Interviewer: Which surface of this bacterial transglycosylase SLT domain-containing protein does the 63-residue minibinder cover?

The target: MKKLIAAIAVAASVSWTCSASAFDVRGTDFEDAAARYGLDPVLLYSVALAESASGRGDNNISPWPWTLRTLNEPFYAMSREQAATRLQQLIDHKGKRVSVDIGFMQVNLFWHGHRVQNPIDLLDPITNLNTGAEILSETISSSPDDLELGIGRYHNWKDEARSRSYGKRVLSIYQQLLNLQESRYAAKFNNRS

The starting binder: MKYGPYTKESREKDKKYYRTMIKLLQPTIKGLKQKIKDDPNDEEAQLLLKLIQELVKSYEKVI

Computed backbone of the complex, before any changes:
């Protein structure tokens, strides 16, 4: 049940959520993961966009659940199964500690693989979102008086300049998503009249 | 997320990744520009295009 729901829900949620999620994250897996870790759901979505944004072919943009990033060209798989085949090949050749960034939140297997039972589980979109949200909540808490730095530590902990650059990028996306969300609500009121 | 230092290898990996992300966004940018041309009052498309263009700009700064 959870495996079937996760695979089907993420594909449908990404499609359905992405159609609404440039403007509204309510009712999405992002809202659920954010709530679980005490995060703003629009902020969590902003990180996912910064990490794995892809065009959808319908004049819209969304995070992409089956994105793999290695030293070679990044791989945007069309399915979980295609991504799993590629990820398993990497693990077979380099071990479970291979440095690869996985999924919506680009969770790094070398640094964060210990958070899951099996590395392939990070291709499950709900597991990926929860793992990324856990990491993000930890990095934000590491810098309680400086949100830019806390967010930036999700990307790179040791290099403060790069952390801050990333944090600024995410916060810029965050503000623009809030603007899009507000514009959608305003349009709905106007169109109803 | 990475805890280690930012290396030349890290930089090359980031460049390839962000170039790919920019490439994947181009059809959406083109489609939104056409949608706005067809209806200049489409505020949702305008805001979405602005978001995507800012993403592309931020990726270009990394490259």
């Amino acid at each position: 049940m959870k495996k079937l729901i996760a695979a089907i829900a993420v594909a449908a949620s990404v499609s359905w959520t992405c159609s609404a999620s440039a403007f509204d994250v309510r009712g999405t897996d992002f809202e659920d993961a954010a709530a679980r870790y005490g995060l703003d759901p629009v902020l969590l979505y902003s990180v996912a966009l910064a990490e794995s944004a892809s065009g959808r072919g319908d004049n819209n943009i969304s995070p992409w659940p089956w994105t793999l990033r290695t030293l070679n060209e990044p791989f945007y798989a069309m399915s979980r199964e295609q991504a799993a085949t590629r990820l398993q090949q990497l693990i077979d050749h380099k071990g479970k500690r291979v440095s690869v960034d996985i999924g919506f939140m680009q969770v790094n297997l070398f640094w964060h693989g210990h958070r899951v039972q099996n590395p392939i589980d990070l291709l499950d979109p709900i597991t990926n979102l929860n793992t990324g949200a856990e990491i993000l909540s930890e990095t934000i808490s590491s810098s309680p008086d400086d949100l830019e730095l806390g967010i930036g530590r999700y990307h790179n902990w040791k290099d403060e300049a790069r952390s801050r650059s990333y944090g600024k990028r995410v916060l810029s996306i965050y503000q623009q998503l809030l603007n899009l969300q507000e514009s959608r609500y305003a349009a709905k009121f106007n169109n109803r009249s | 997320m990475k805890y280690g230092p930012y290396t030349k290898e890290s930089r090359e990996k980031d460049k390839k990744y962000y170039r790919t992300m920019i490439k994947l966004l181009q059809p959406t940018i083109k489609g939104l520009k056409q949608k706005i041309k067809d209806d200049p009052n489409d505020e949702e498309a305008q805001l979405l295009l602005k978001l995507i263009q800012e993403l592309v700009k931020s990726y270009e700064k990394v490259i």

Designer: A mixed surface of helices, loops and short strands, which the binder spans with an N-terminal loop and two helices. All structures here are modeled, so every effect on binding is a prediction, not a measurement. Each variant is compared with the best design so far, the template.

Interviewer: What do D14A and M21Y do together in the first helix?

Designer: They are predicted to be very damaging. Alanine cannot keep the salt bridge to target R69, and tyrosine may crowd target S52, A53 and Y76, where methionine rests. Neither can be blamed alone.

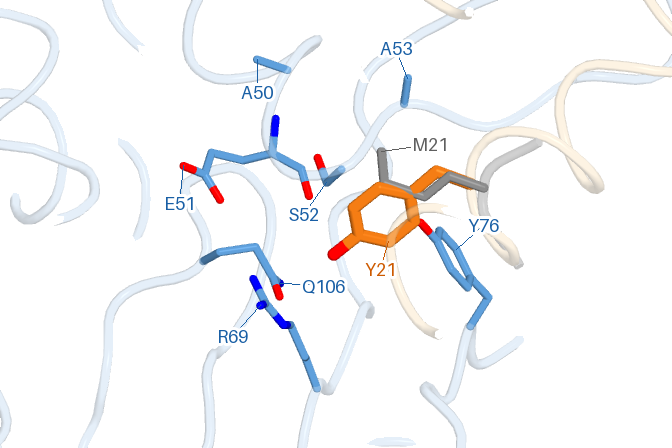
M21Y overlaid on the template's pose near target S52, A53 and Y76, with the old side chain gray, the new orange and target residues blue. These views use one predicted model apiece and draw its polar contacts as dashes; the description keeps to bonds found in a majority of the models.

Interviewer: And Y6W, in the loop?

Designer: That is predicted to be damaging. Tyrosine lies against target R162. Tryptophan may be too bulky there, though the variant's placement is uncertain.

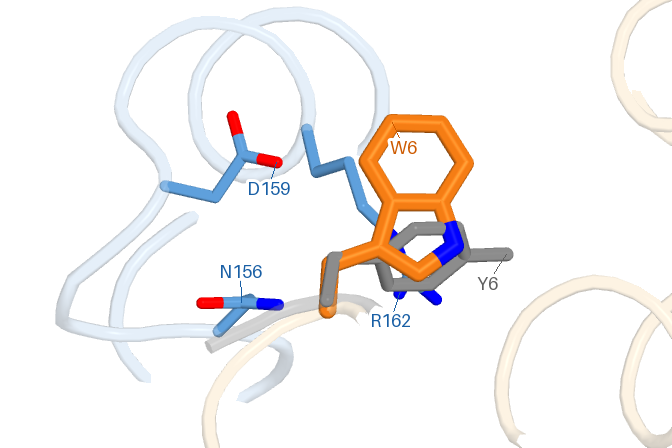
Y6W beside target N156, D159 and R162.

Interviewer: What about Y59L, in the second helix?

Designer: The prediction is strongly damaging. This tyrosine only grazes target L49, A50, A53 and R169, so its contacts don't explain the loss.

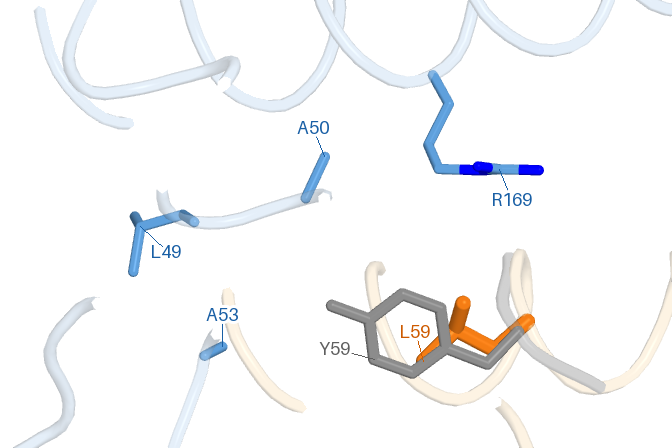
Y59L overlaid on the template's pose near target L49, A50, A53 and R169.

Interviewer: How does D14I fare?

Designer: It is expected to be severely damaging. Isoleucine has no charge to pair with target R69, which suggests the aspartate's salt bridge matters in its own right.

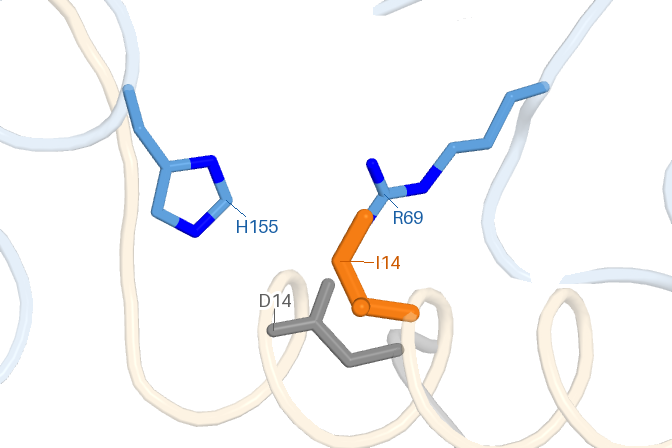
D14I overlaid on the template's pose near target R69 and H155.

Interviewer: And Y6F with K13R?

Designer: The pair is predicted to be tolerated, about neutral, so the template stays. Phenylalanine still meets target R162 and adds N156. Arginine gives up lysine's salt bridge to target D101 and its packing along R69 to L71. New hydrogen bonds from the binder's second helix may offset that.

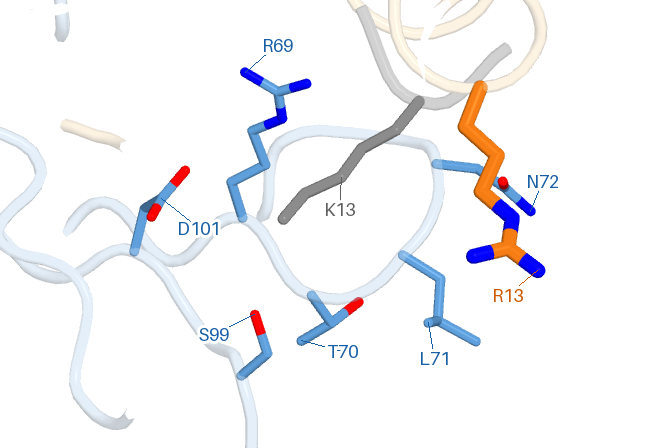
K13R among target R69, T70, L71, N72 and D101.

Interviewer: What happens with G4L, in the loop?

Designer: It is predicted to be highly damaging. Glycine only brushes target W111, N156 and K158. Perhaps the loop needs its backbone freedom, or lacks room for a side chain.

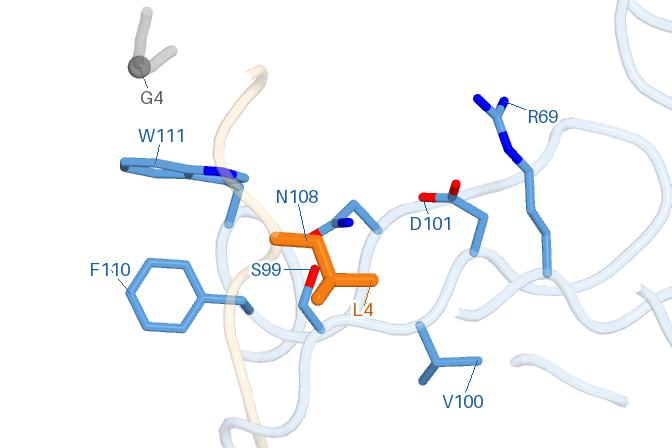
G4L overlaid on the template's pose near target D101, N108 and W111.

Interviewer: How about M1S with Y3W?

Designer: Together they are predicted to be advantageous, and both enter the template. Serine gives up methionine's packing against target H112 and I135 but hydrogen-bonds to the backbone of Q106 and N108. Tryptophan keeps tyrosine's contacts with target W111, H112 and W157, reaches I135 and T139, and hydrogen-bonds to the R153 backbone. The larger ring may fill space methionine vacates, but the credit can't be divided.

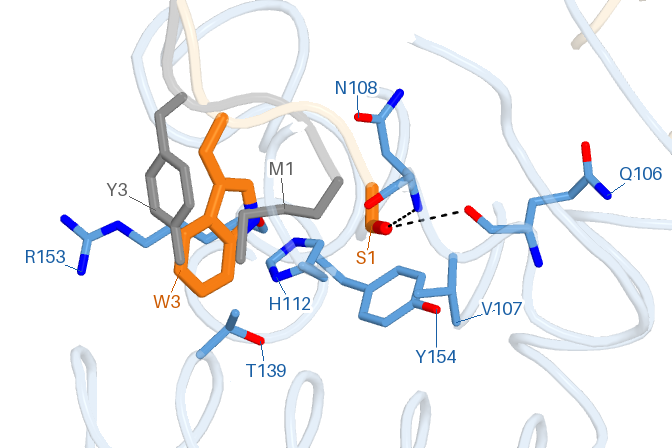
M1S and Y3W with target Q106, N108, H112, T139 and R153.

Interviewer: And G4V on that template?

Designer: Very damaging, by prediction, with no reliable placement on the target. Valine is smaller than leucine yet also fails, reinforcing the inference that this loop needs glycine's size or flexibility.

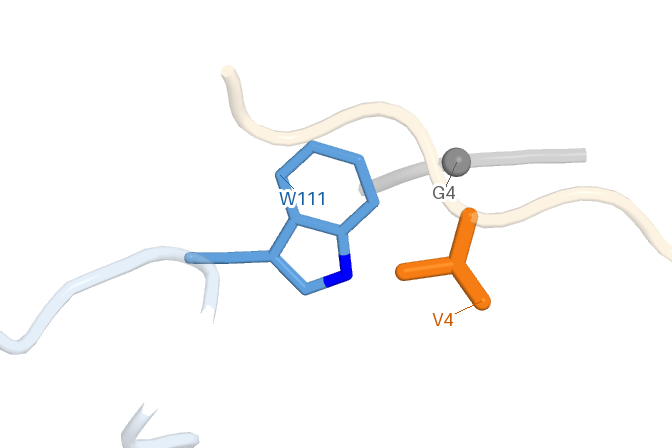
G4V beside target W111.

Interviewer: What does E54D do in the second helix?

Designer: It is predicted to be advantageous and is kept. Glutamate scarcely meets target Q176, whereas aspartate hydrogen-bonds to it. The shorter side chain apparently positions the same charged group better.

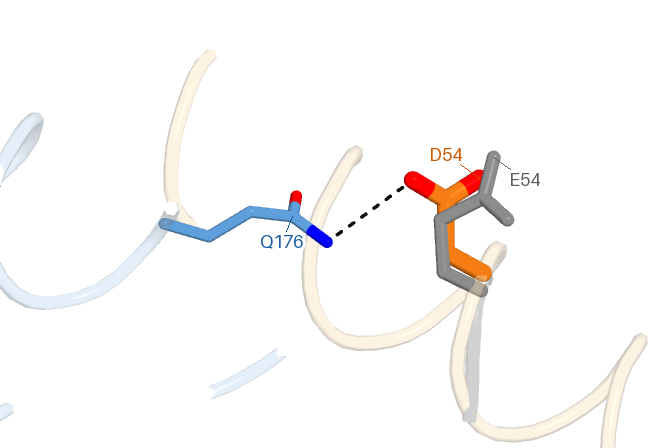
E54D beside target Q176.

Interviewer: And reversing a loop charge with K2E?

Designer: An advantageous effect is predicted, so it carries forward. The backbone hydrogen bond to target H155 persists, and glutamate adds packing against N108 and W111. That fit may outweigh repulsion from nearby target D101.

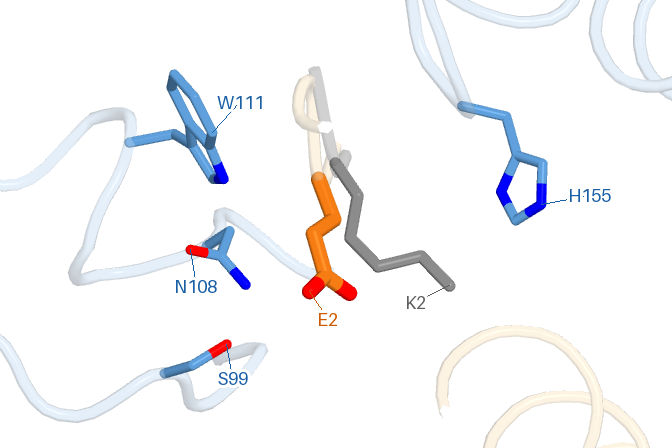
K2E with target S99, N108, W111 and H155.

Interviewer: What about S1T?

Designer: It is predicted to be severely damaging. Serine hydrogen-bonds to target Q106, N108 and H112 while resting against Y154. Threonine keeps the hydroxyl, but its branch next to the backbone may not fit where unbranched serine and methionine do.

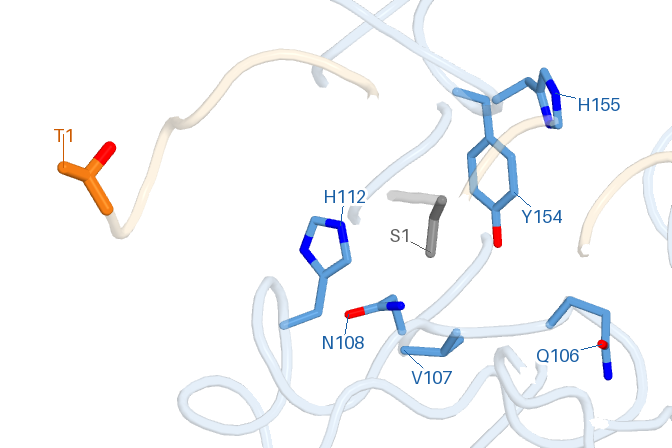
S1T overlaid on the template's pose near target Q106, N108, H112 and Y154.

Interviewer: And V62D, near the C-terminus?

Designer: This change is predicted to be advantageous and joins the template. Valine hardly reaches target R162 and R169, while aspartate forms a salt bridge with R169 and a hydrogen bond with S165. Matching this basic patch seems to outweigh some contacts lost by binder Y17 and Y18.

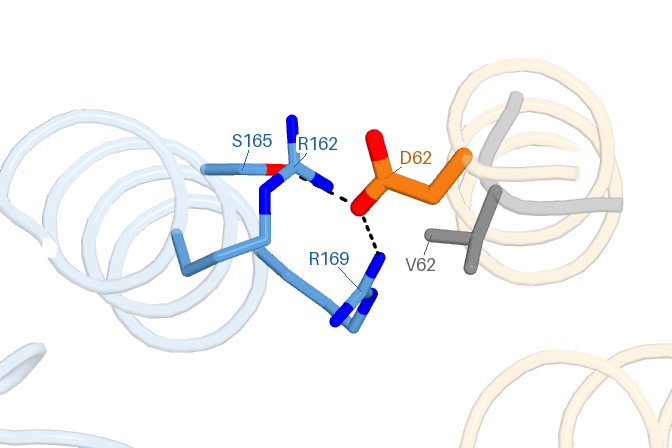
V62D with target R162, S165 and R169.

Interviewer: How does L51Y fare in the same helix?

Designer: A strongly damaging effect is expected. Leucine nestles against target Q176 and L177, where a longer, rigid aromatic side chain probably lacks room.

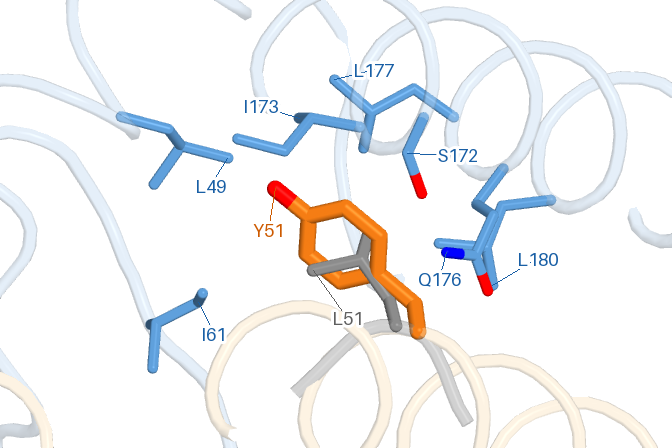
L51Y overlaid on the template's pose near target I173, Q176, L177 and L180.

Interviewer: What does Y59L do on the current template?

Designer: Here it is predicted to be advantageous, and it stays. Leucine loses the hydrogen bond tyrosine now makes to the target A50 backbone but still leans on R169. Elsewhere, binder E2, K16 and Y17 gain contacts, while a few others disappear. The contacts don't clearly explain the reversal, but a change's effect evidently can depend on the rest of the sequence.

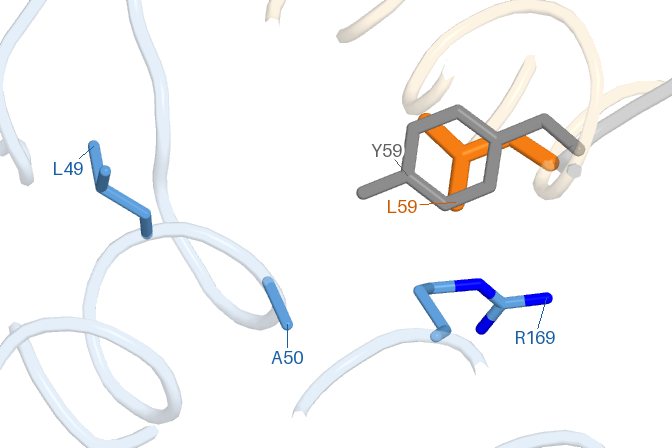
Y59L with target L49, A50 and R169.

Interviewer: And E9A with S58T, one in each helix?

Designer: That variant is predicted to be very damaging. E9 only skims target L71, whereas S58 packs against and hydrogen-bonds to target R169. Threonine's extra methyl might disturb that fit, but neither change is isolated.

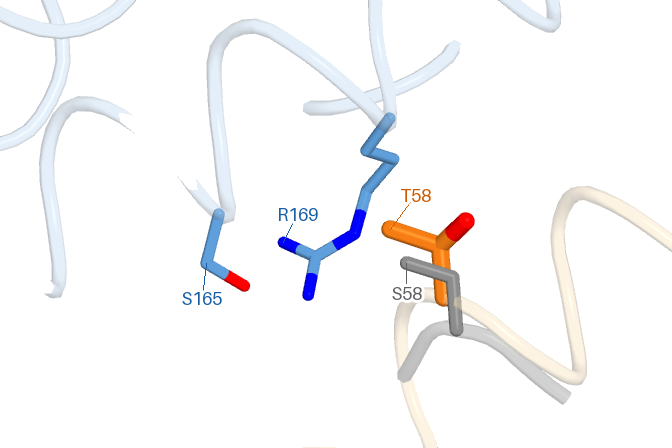
S58T overlaid on the template's pose near target S165 and R169.

Interviewer: Which design comes out best overall?

Designer: The one carrying M1S, K2E, Y3W, E54D, Y59L and V62D. It is predicted to be far better than the start, with a confidently modeled interface.

Its sequence: SEWGPYTKESREKDKKYYRTMIKLLQPTIKGLKQKIKDDPNDEEAQLLLKLIQDLVKSLEKDI

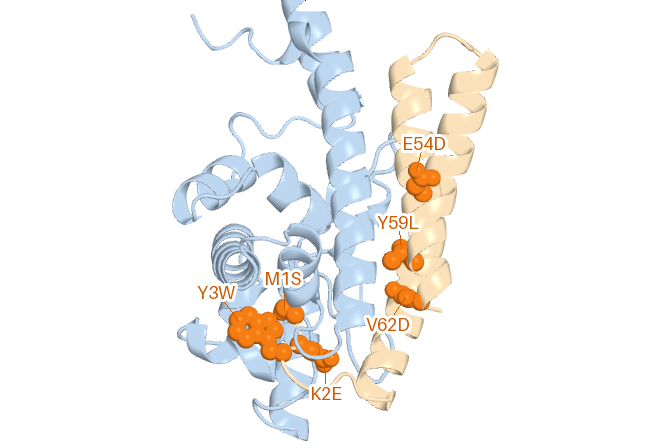
The whole final complex, with the target pale blue, the binder pale orange and side chains that differ from the start as orange spheres.

Interviewer: So what does this target want from a binder?

Designer: In the loop, the predictions favor a small serine at 1 paired with tryptophan at 3, which lies among target W111, H112 and W157. They also favor glutamate at 2, glycine at 4 and a single aromatic ring at 6.

In the first helix, they favor an acid at 14 facing target R69, while binder Y17, T20, M21 and L24 cover the surface around target S52 and Y76. In the second, they favor leucine at 51 and aspartate at 54 against target Q176, with binder S58, D62 and, in this background, L59 gathered around target R169.

They argue against hydrophobic replacements at 4 or 14, threonine at 1, tryptophan at 6, tyrosine at 51, and E9A combined with S58T.